A binder for the alpha-D-phosphohexomutase alpha/beta/alpha domain-containing protein from a Marinimicrobia bacterium faces a mixed chemical problem. The site sets nonpolar side chains among charged ones and beside a strand's backbone hydrogen-bonding groups. A partner has to cover the greasy surface without stranding the polar groups around it. All structures and binding outcomes here are predicted by computer, and none has been measured.

Target sequence: MLIRSISGVRGLVKTDLLPKTCAAYAAGVHAMPPDGVIMIGRDSRPSGEQLSDAMVEILLNYGRDVISLGIVPTPRVQFMVERTDAVAGVVITASHNPIEWNGLKFIRGDGTFFPI

Starting design, a 73-residue minibinder: MLRRRSVYYFEIEEDEDGGVPVLSLPEDMSARVLRILLQLFRILEVEVADGERLPYVRRYIERLERRLDASDQ

In silico complex, binder last:
């Protein structure tokens, strides 16, 4: 089950938030902002690497350039998107949820969250 | 091959050695990517302004500026 909120989506990484699940969200991240570079970051959860790789691969296939900030706090991604010409951001994180969870947060060019 | 358009930077870690992690700068970066990386490194320059990392950050800025100048040819 995917849990939606104003800042993104969360789900169990074994059943709900899989690399293949990222396709719909990557399509939205590609469609919503203007043409330009997308930044991505994640927290240190083990599942984050495969989700990040999936998001990056799909966005590259759409013809987007992606700058990965690696493992950084959510506010760092928001700041870097706001203070550069990047047009959107994605953060792969589930804050304080148990390790079985992960999530995707979506960031506008001005550094604020947007729902997908 | 398509993945070569992705660019990564590492957050500067505070080590007792004072080193700055080396960012790999692929040869085929677009001018748009180069400009954003330059913006990122200008932010880092301010953040490390009175630290041992400043010369390393400035070296990356100089490399990015040269690459951007070449891409305008």
């Amino acid at each position: 089950m995917l849990i939606r909120s104003i800042s993104g989506v969360r789900g169990l990484v074994k059943t709900d938030l899989l690399p293949k699940t990222c396709a719909a969200y990557a399509a939205g991240v590609h469609a919503m902002p203007p043409d330009g570079v997308i930044m991505i970051g994640r927290d240190s959860r083990p599942s984050g690497e495969q989700l990040s790789d999936a998001m990056v691969e799909i966005l590259l296939n759409y013809g987007r350039d992606v700058i990965s900030l690696g493992i950084v706090p959510t506010p760092r991604v928001q700041f870097m998107v706001e203070r550069t010409d990047a047009v959107a951001g994605v953060v792969i994180t589930a804050s304080h949820n148990p390790i079985e969870w992960n999530g995707l947060k979506f960031i506008r060019g001005d550094g604020t969250f947007f729902p997908i | 091959m398509l993945r070569r358009r992705s660019v990564y930077y590492f957050e500067i870690e505070e080590d007792e050695d004072g080193g700055v992690p080396v960012l790999s700068l692929p040869e085929d970066m677009s001018a748009r990517v180069l400009r954003i990386l330059l913006q990122l490194f200008r932010i880092l320059e301010v953040e490390v302004a009175d630290g041992e990392r400043l010369p390393y950050v400035r070296r990356y800025i100089e490399r990015l500026e040269r690459r951007l100048d070449a891409s305008d040819q």

At the start, the binder's first helix lays I36, L40 and I43 across target residues including V37, M39, I67, F79 and M80. Binder Q39 hydrogen-bonds to target D85, while binder R32 and E47 form salt bridges with target D35 and R76. Mutations always refer to the binder, and the starting design is the first lead.

## Round 1: S6→G + L40→M

This pair is expected to enhance affinity, and it becomes the current lead. In the binder's opening loop, S6 only grazes target L60 and V66, whereas G6 forms a backbone hydrogen bond with V66. In the helix, M40 keeps leucine's contacts with target M39 and M80 and trades T84 for I67. Glycine's backbone freedom and methionine's flexible reach could each contribute.

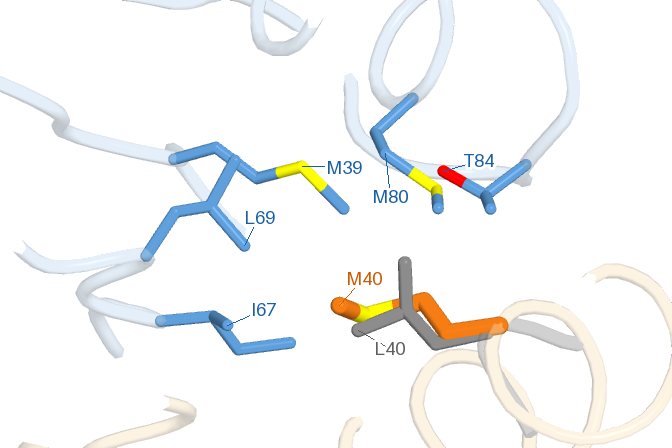
L40→M near target M39, I67, M80 and T84, with the old side chain gray, the new one orange and target residues blue. The close-ups each come from a single predicted structure, whose polar contacts are dashed; the text follows the consensus of the predictions, so the two can differ.

## Round 2: F10→S + I36→F

These mutations are expected to hurt binding badly. F10, in the binder's first strand, bonds to the backbone of target S68 and rests against L69; serine loses both interactions. F36 keeps isoleucine's partners and adds target M39 and A86, but binder R32 loses contact with target G36 and V37. The ring may crowd the helix, so touching more residues need not mean fitting better.

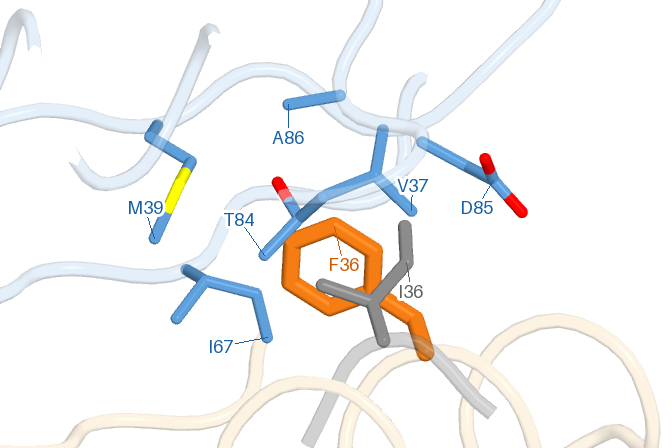
I36→F among target V37, M39, I67, T84, D85 and A86.

## Round 3: L2→F + F10→Y

Predicted affinity is essentially unchanged, and the current lead stays. L2, in the opening loop, merely brushes target E57, and F2 finds no lasting partner. Y10 gives up F10's contacts with target S68 and L69. The contacts do not explain why this costs so little, but the result suggests they are dispensable.

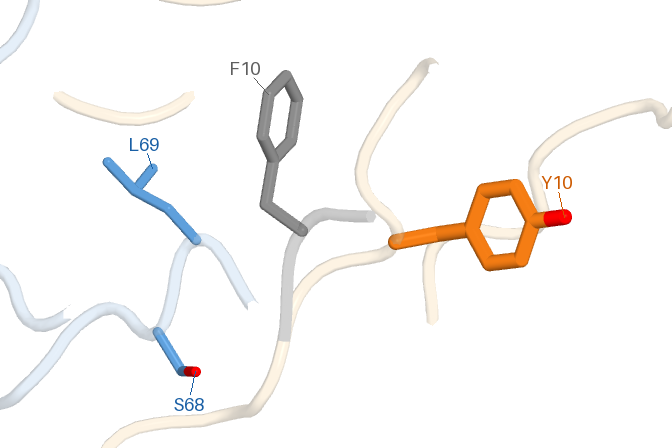
F10→Y beside target S68 and L69.

## Round 4: Y9→R + L37→K

The pair is expected neither to help nor to hurt, and is not kept. Strand residue Y9 lies against target S68 and helix residue L37 against target I67, and both replacements make only glancing contact. Tolerance of charge suggests that these positions sit at the rim, where long side chains can reach water.

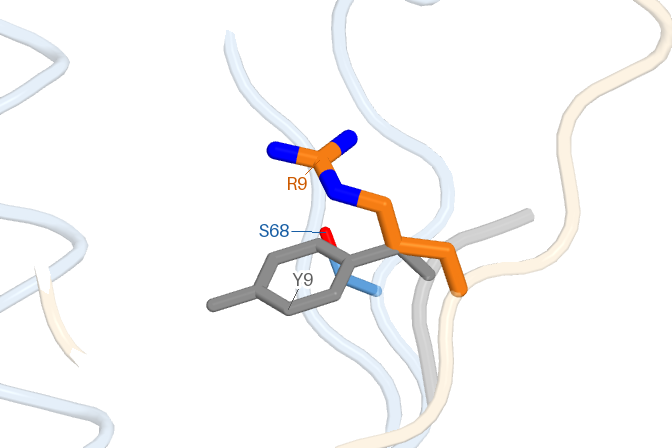
Y9→R beside target S68.

## Round 5: F10→T + I36→Y

A large reduction in affinity is expected. The binder can no longer be placed reliably, so there are no new contacts to interpret. Tyrosine may be too bulky for isoleucine's place among target V37, I67, T84 and D85, echoing round 2, although both rounds also replace F10.

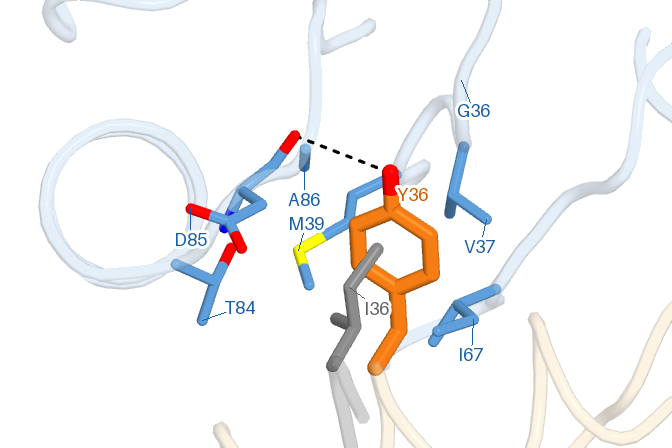
I36→Y with target V37, M39, I67, T84, D85 and A86.

## Round 6: R4→M + V33→F

Together these are expected to hurt binding. Neither arginine nor methionine at loop position 4 holds a contact. In the helix, V33 touches target D65, while F33 also reaches V37, V66 and I67. Binder M40 meanwhile loses target M80, suggesting that the added bulk disturbs how the helix sits.

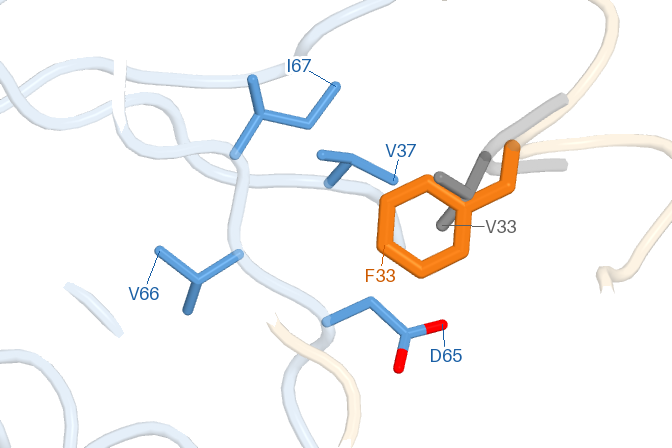
V33→F against target V37, D65, V66 and I67.

## Round 7: V7→G + I43→D

The mutations are expected to reduce affinity sharply. Strand residue V7 covers target V56 and L60, while glycine offers only a backbone bond to L60. The strand's pairing shifts, with binder F10 now bonding to target V66. In the helix, D43 gains a salt bridge to target R83 but abandons isoleucine's contacts with F79 and M80. That charge pair probably cannot repay the nonpolar contact lost at both positions.

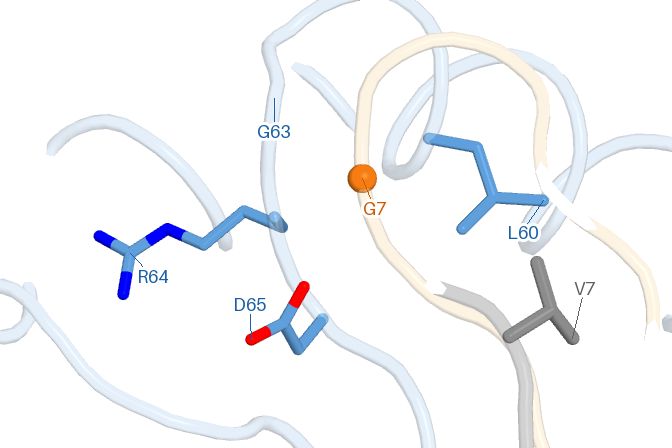
V7→G near target L60, G63, R64 and D65, with the old binder overlaid on the new pose.

## Round 8: F10→Y + M40→Q

This combination is expected to reduce affinity. Y10 only skims target S68 and L69. Q40 still meets target M39 and M80 but loses I67, and brings a polar amide into greasy surroundings. Since F10→Y is tolerated in round 3, glutamine is the likelier cause.

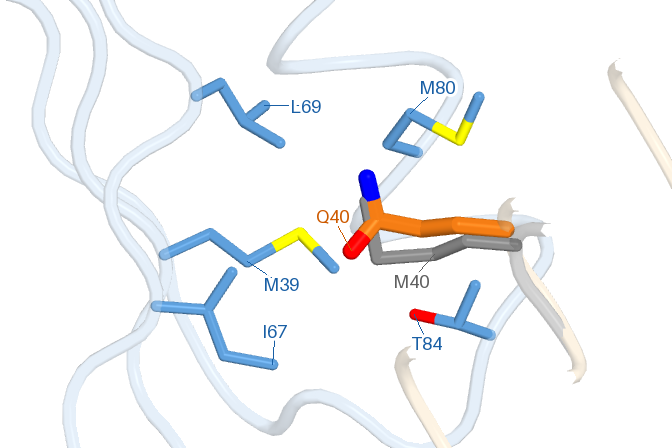
M40→Q among target M39, I67, L69, M80 and T84.

## Round 9: Y8→S + Q39→S

The two serines are expected to hurt binding. Strand residue Y8 touches target D65 and bonds to the backbone of V66 and S68; S8 keeps only the V66 bond. In the helix, Q39 hydrogen-bonds to both the side chain and backbone of target D85. S39 seems too short for that and touches only T84. Either loss could matter.

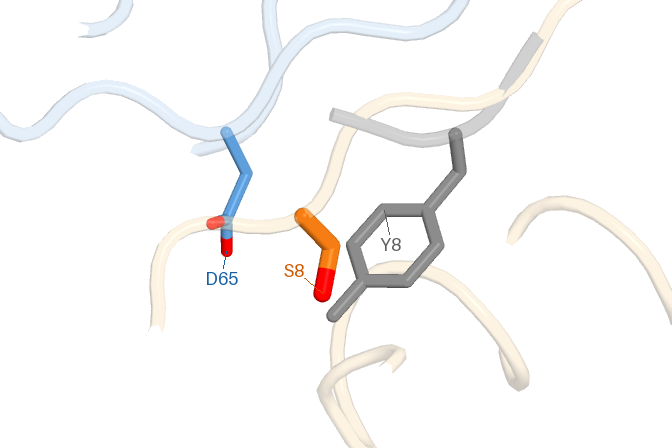
Y8→S near target D65, with the old binder superimposed on the new pose.

## Round 10: G6→D + Q39→M

Lower affinity is expected from this pair. D6 preserves the backbone bond with target V66 but puts a negative charge beside target D65, a likely repulsion. M39 in the binder still lies against target T84 and D85, but has no amide to hydrogen-bond with. Binder F10 also loses its bond to target S68, and M40 its contact with I67.

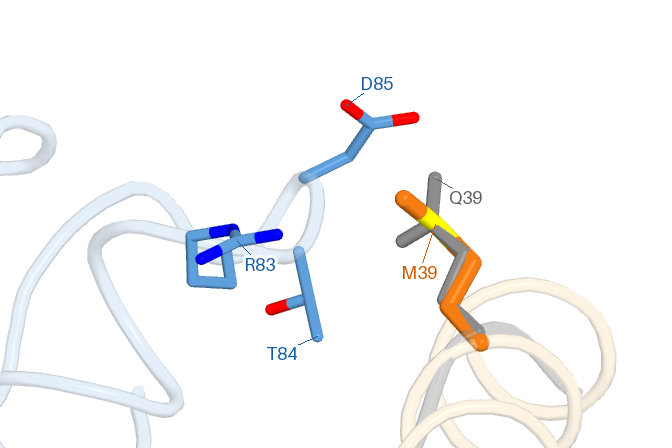
Q39→M beside target R83, T84 and D85.

## Round 11: F10→L + I36→L

Both changes are conservative, yet they are expected to hurt binding. L10 keeps the backbone bond to target S68 but loses L69. L36 retains target V37, I67 and T84 and exchanges D85 for A86. Leucine matches isoleucine in size but branches farther from the backbone, so shape may matter here, though the change at position 10 prevents a firm conclusion.

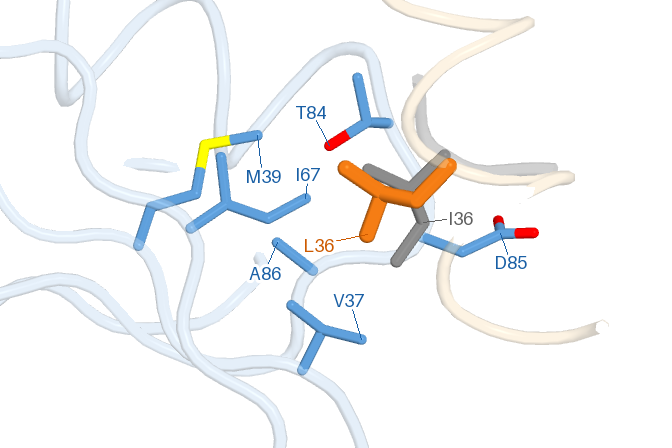
I36→L among target V37, M39, I67, T84, D85 and A86.

## Round 12: Y8→F + Q39→K

These substitutions are expected to reduce affinity. F8 preserves the backbone bonds to target V66 and S68, and touches I67 instead of D65. K39 replaces glutamine's hydrogen bonds with a salt bridge to target D85, while binder M40 loses I67. An amide that also engages the backbone may suit D85 better than a complementary charge does.

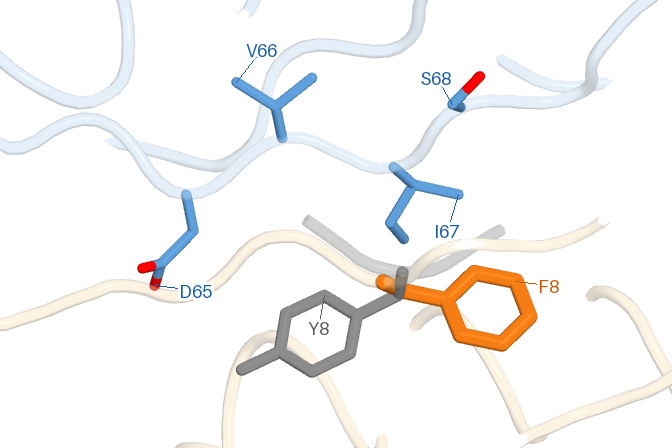
Y8→F beside target D65, V66, I67 and S68.

## Round 13: R3→Y + I36→Y

The pair is expected to hurt binding severely. Again no trustworthy bound arrangement emerges. Loop residue R3 has no stable contact to lose in the current lead, and F10 is intact this time. That strengthens the inference that tyrosine fits poorly in I36's place against target V37, I67 and T84.

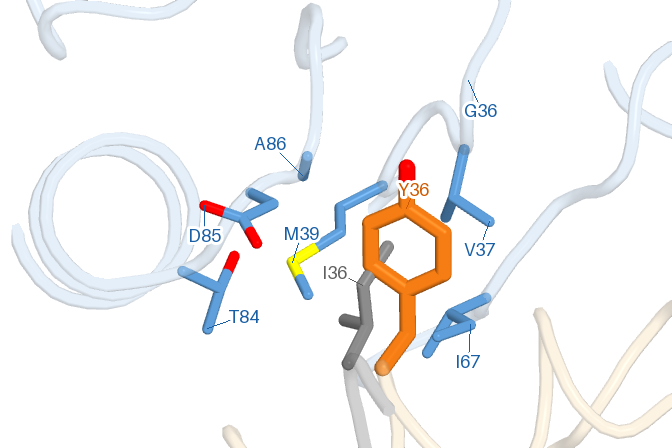
I36→Y with surrounding target V37, M39, I67, T84, D85 and A86.

## Round 14: Y9→I + L37→F

These mutations are expected to help binding, and they join G6 and M40 in the current lead. I9 touches target S68 more lightly than tyrosine does, F37 takes over leucine's contact with I67, and binder E11 now reaches target G70. Isoleucine suits strands, and a ring might cover I67 better, but the contacts do not clearly explain the gain.

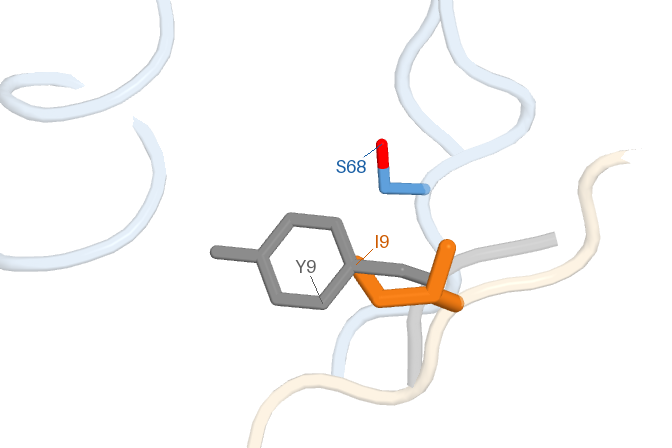
Y9→I beside target S68.

## Round 15: R3→Q + I36→E

This pair is expected to reduce affinity. Position 3 stays unengaged. E36 hydrogen-bonds to target T84 and the backbone of D85 and A86, but loses V37 and sits against nonpolar M39 and I67. Stripping water from a carboxylate probably costs more than those bonds return.

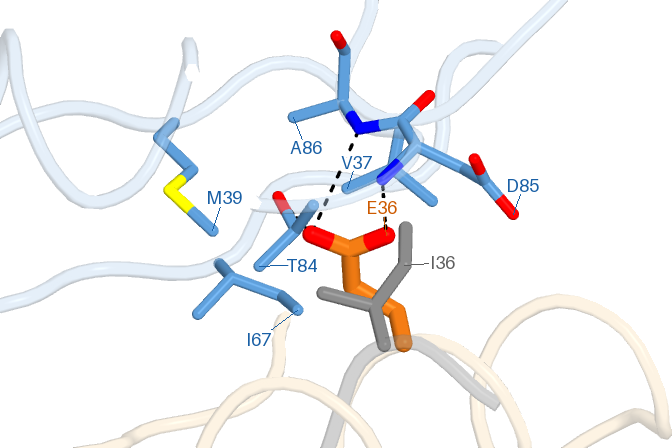
I36→E among target V37, M39, I67, T84, D85 and A86.

## Round 16: R5→Y + F10→P

The changes are expected to hurt binding. Loop position 5 swaps a faint contact with target L60 for faint ones with D65 and V66. P10 loses target S68 and L69, and binder E11 loses G70. Since Y10 sheds those same S68 and L69 contacts harmlessly, proline may do further damage by distorting the strand with its rigid ring and missing backbone NH.

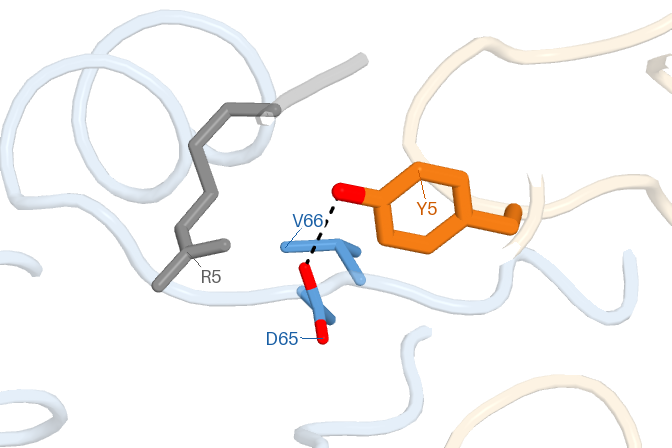
R5→Y near target D65 and V66, with the old binder overlaid on the new pose.

## Round 17: M1→P + V7→Y

This pair is expected to enhance affinity, and it becomes the current lead. Position 1 has no persistent contact before or after. V7 in the previous lead touches only target V56, whereas Y7 spans V56, L60, V66 and S68. Binder L2 also settles against target D53 and V56, and R4 against L60. The ring is the likelier contributor, apparently covering a nonpolar patch that glycine leaves bare in round 7.

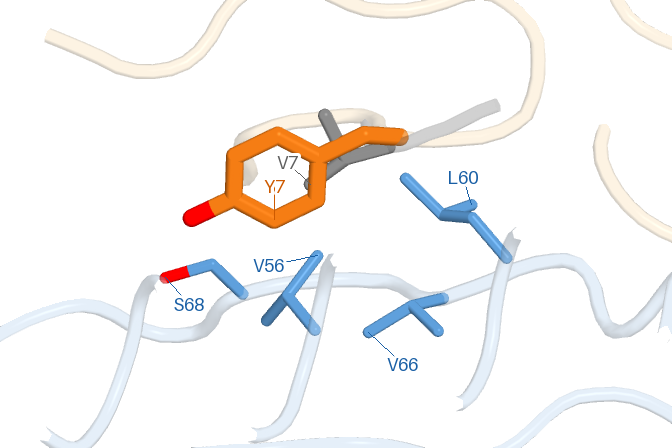
V7→Y against target V56, L60, V66 and S68.

## The resulting design

The best design overall carries M1→P + S6→G + V7→Y + Y9→I + L37→F + L40→M. It is predicted to bind far better than the starting design, and its interface is modelled with confidence.

Final sequence: PLRRRGYYIFEIEEDEDGGVPVLSLPEDMSARVLRIFLQMFRILEVEVADGERLPYVRRYIERLERRLDASDQ

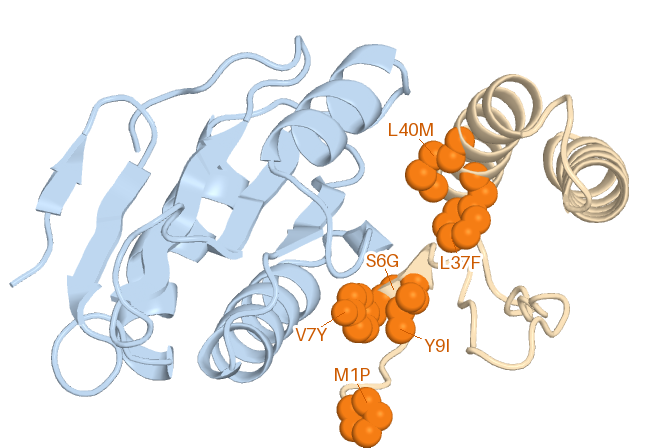
The whole final complex, with the target pale blue, the binder pale orange and side chains that differ from the start as orange spheres.

## What this target wants from a binder

The predictions favor a strand and a helix working together, though paired mutations leave each individual preference an inference. Binder positions 6, 8 and 10 pair through their backbones with target V66 and S68. Glycine suits position 6, and tyrosine at 7 covers target V56 and L60. The lead keeps aromatic rings at 8 and 10, while 9 and 37 are more permissive, with isoleucine and phenylalanine the favored pair.

Along the helix, the predictions favor isoleucine at 36 against target V37, I67 and T84, methionine at 40 against M39, I67 and M80, and a nonpolar residue such as isoleucine at 43 against F79 and M80. Glutamine at 39 supplies hydrogen bonds to target D85. Binder R32 and E47 flank this surface with salt bridges to target D35 and R76, though neither is varied.

The predictions argue against aromatic bulk at 33 and especially 36, polar or charged groups at 36, 40 and 43, an acid at 6 beside target D65, glycine at 7 and proline at 10.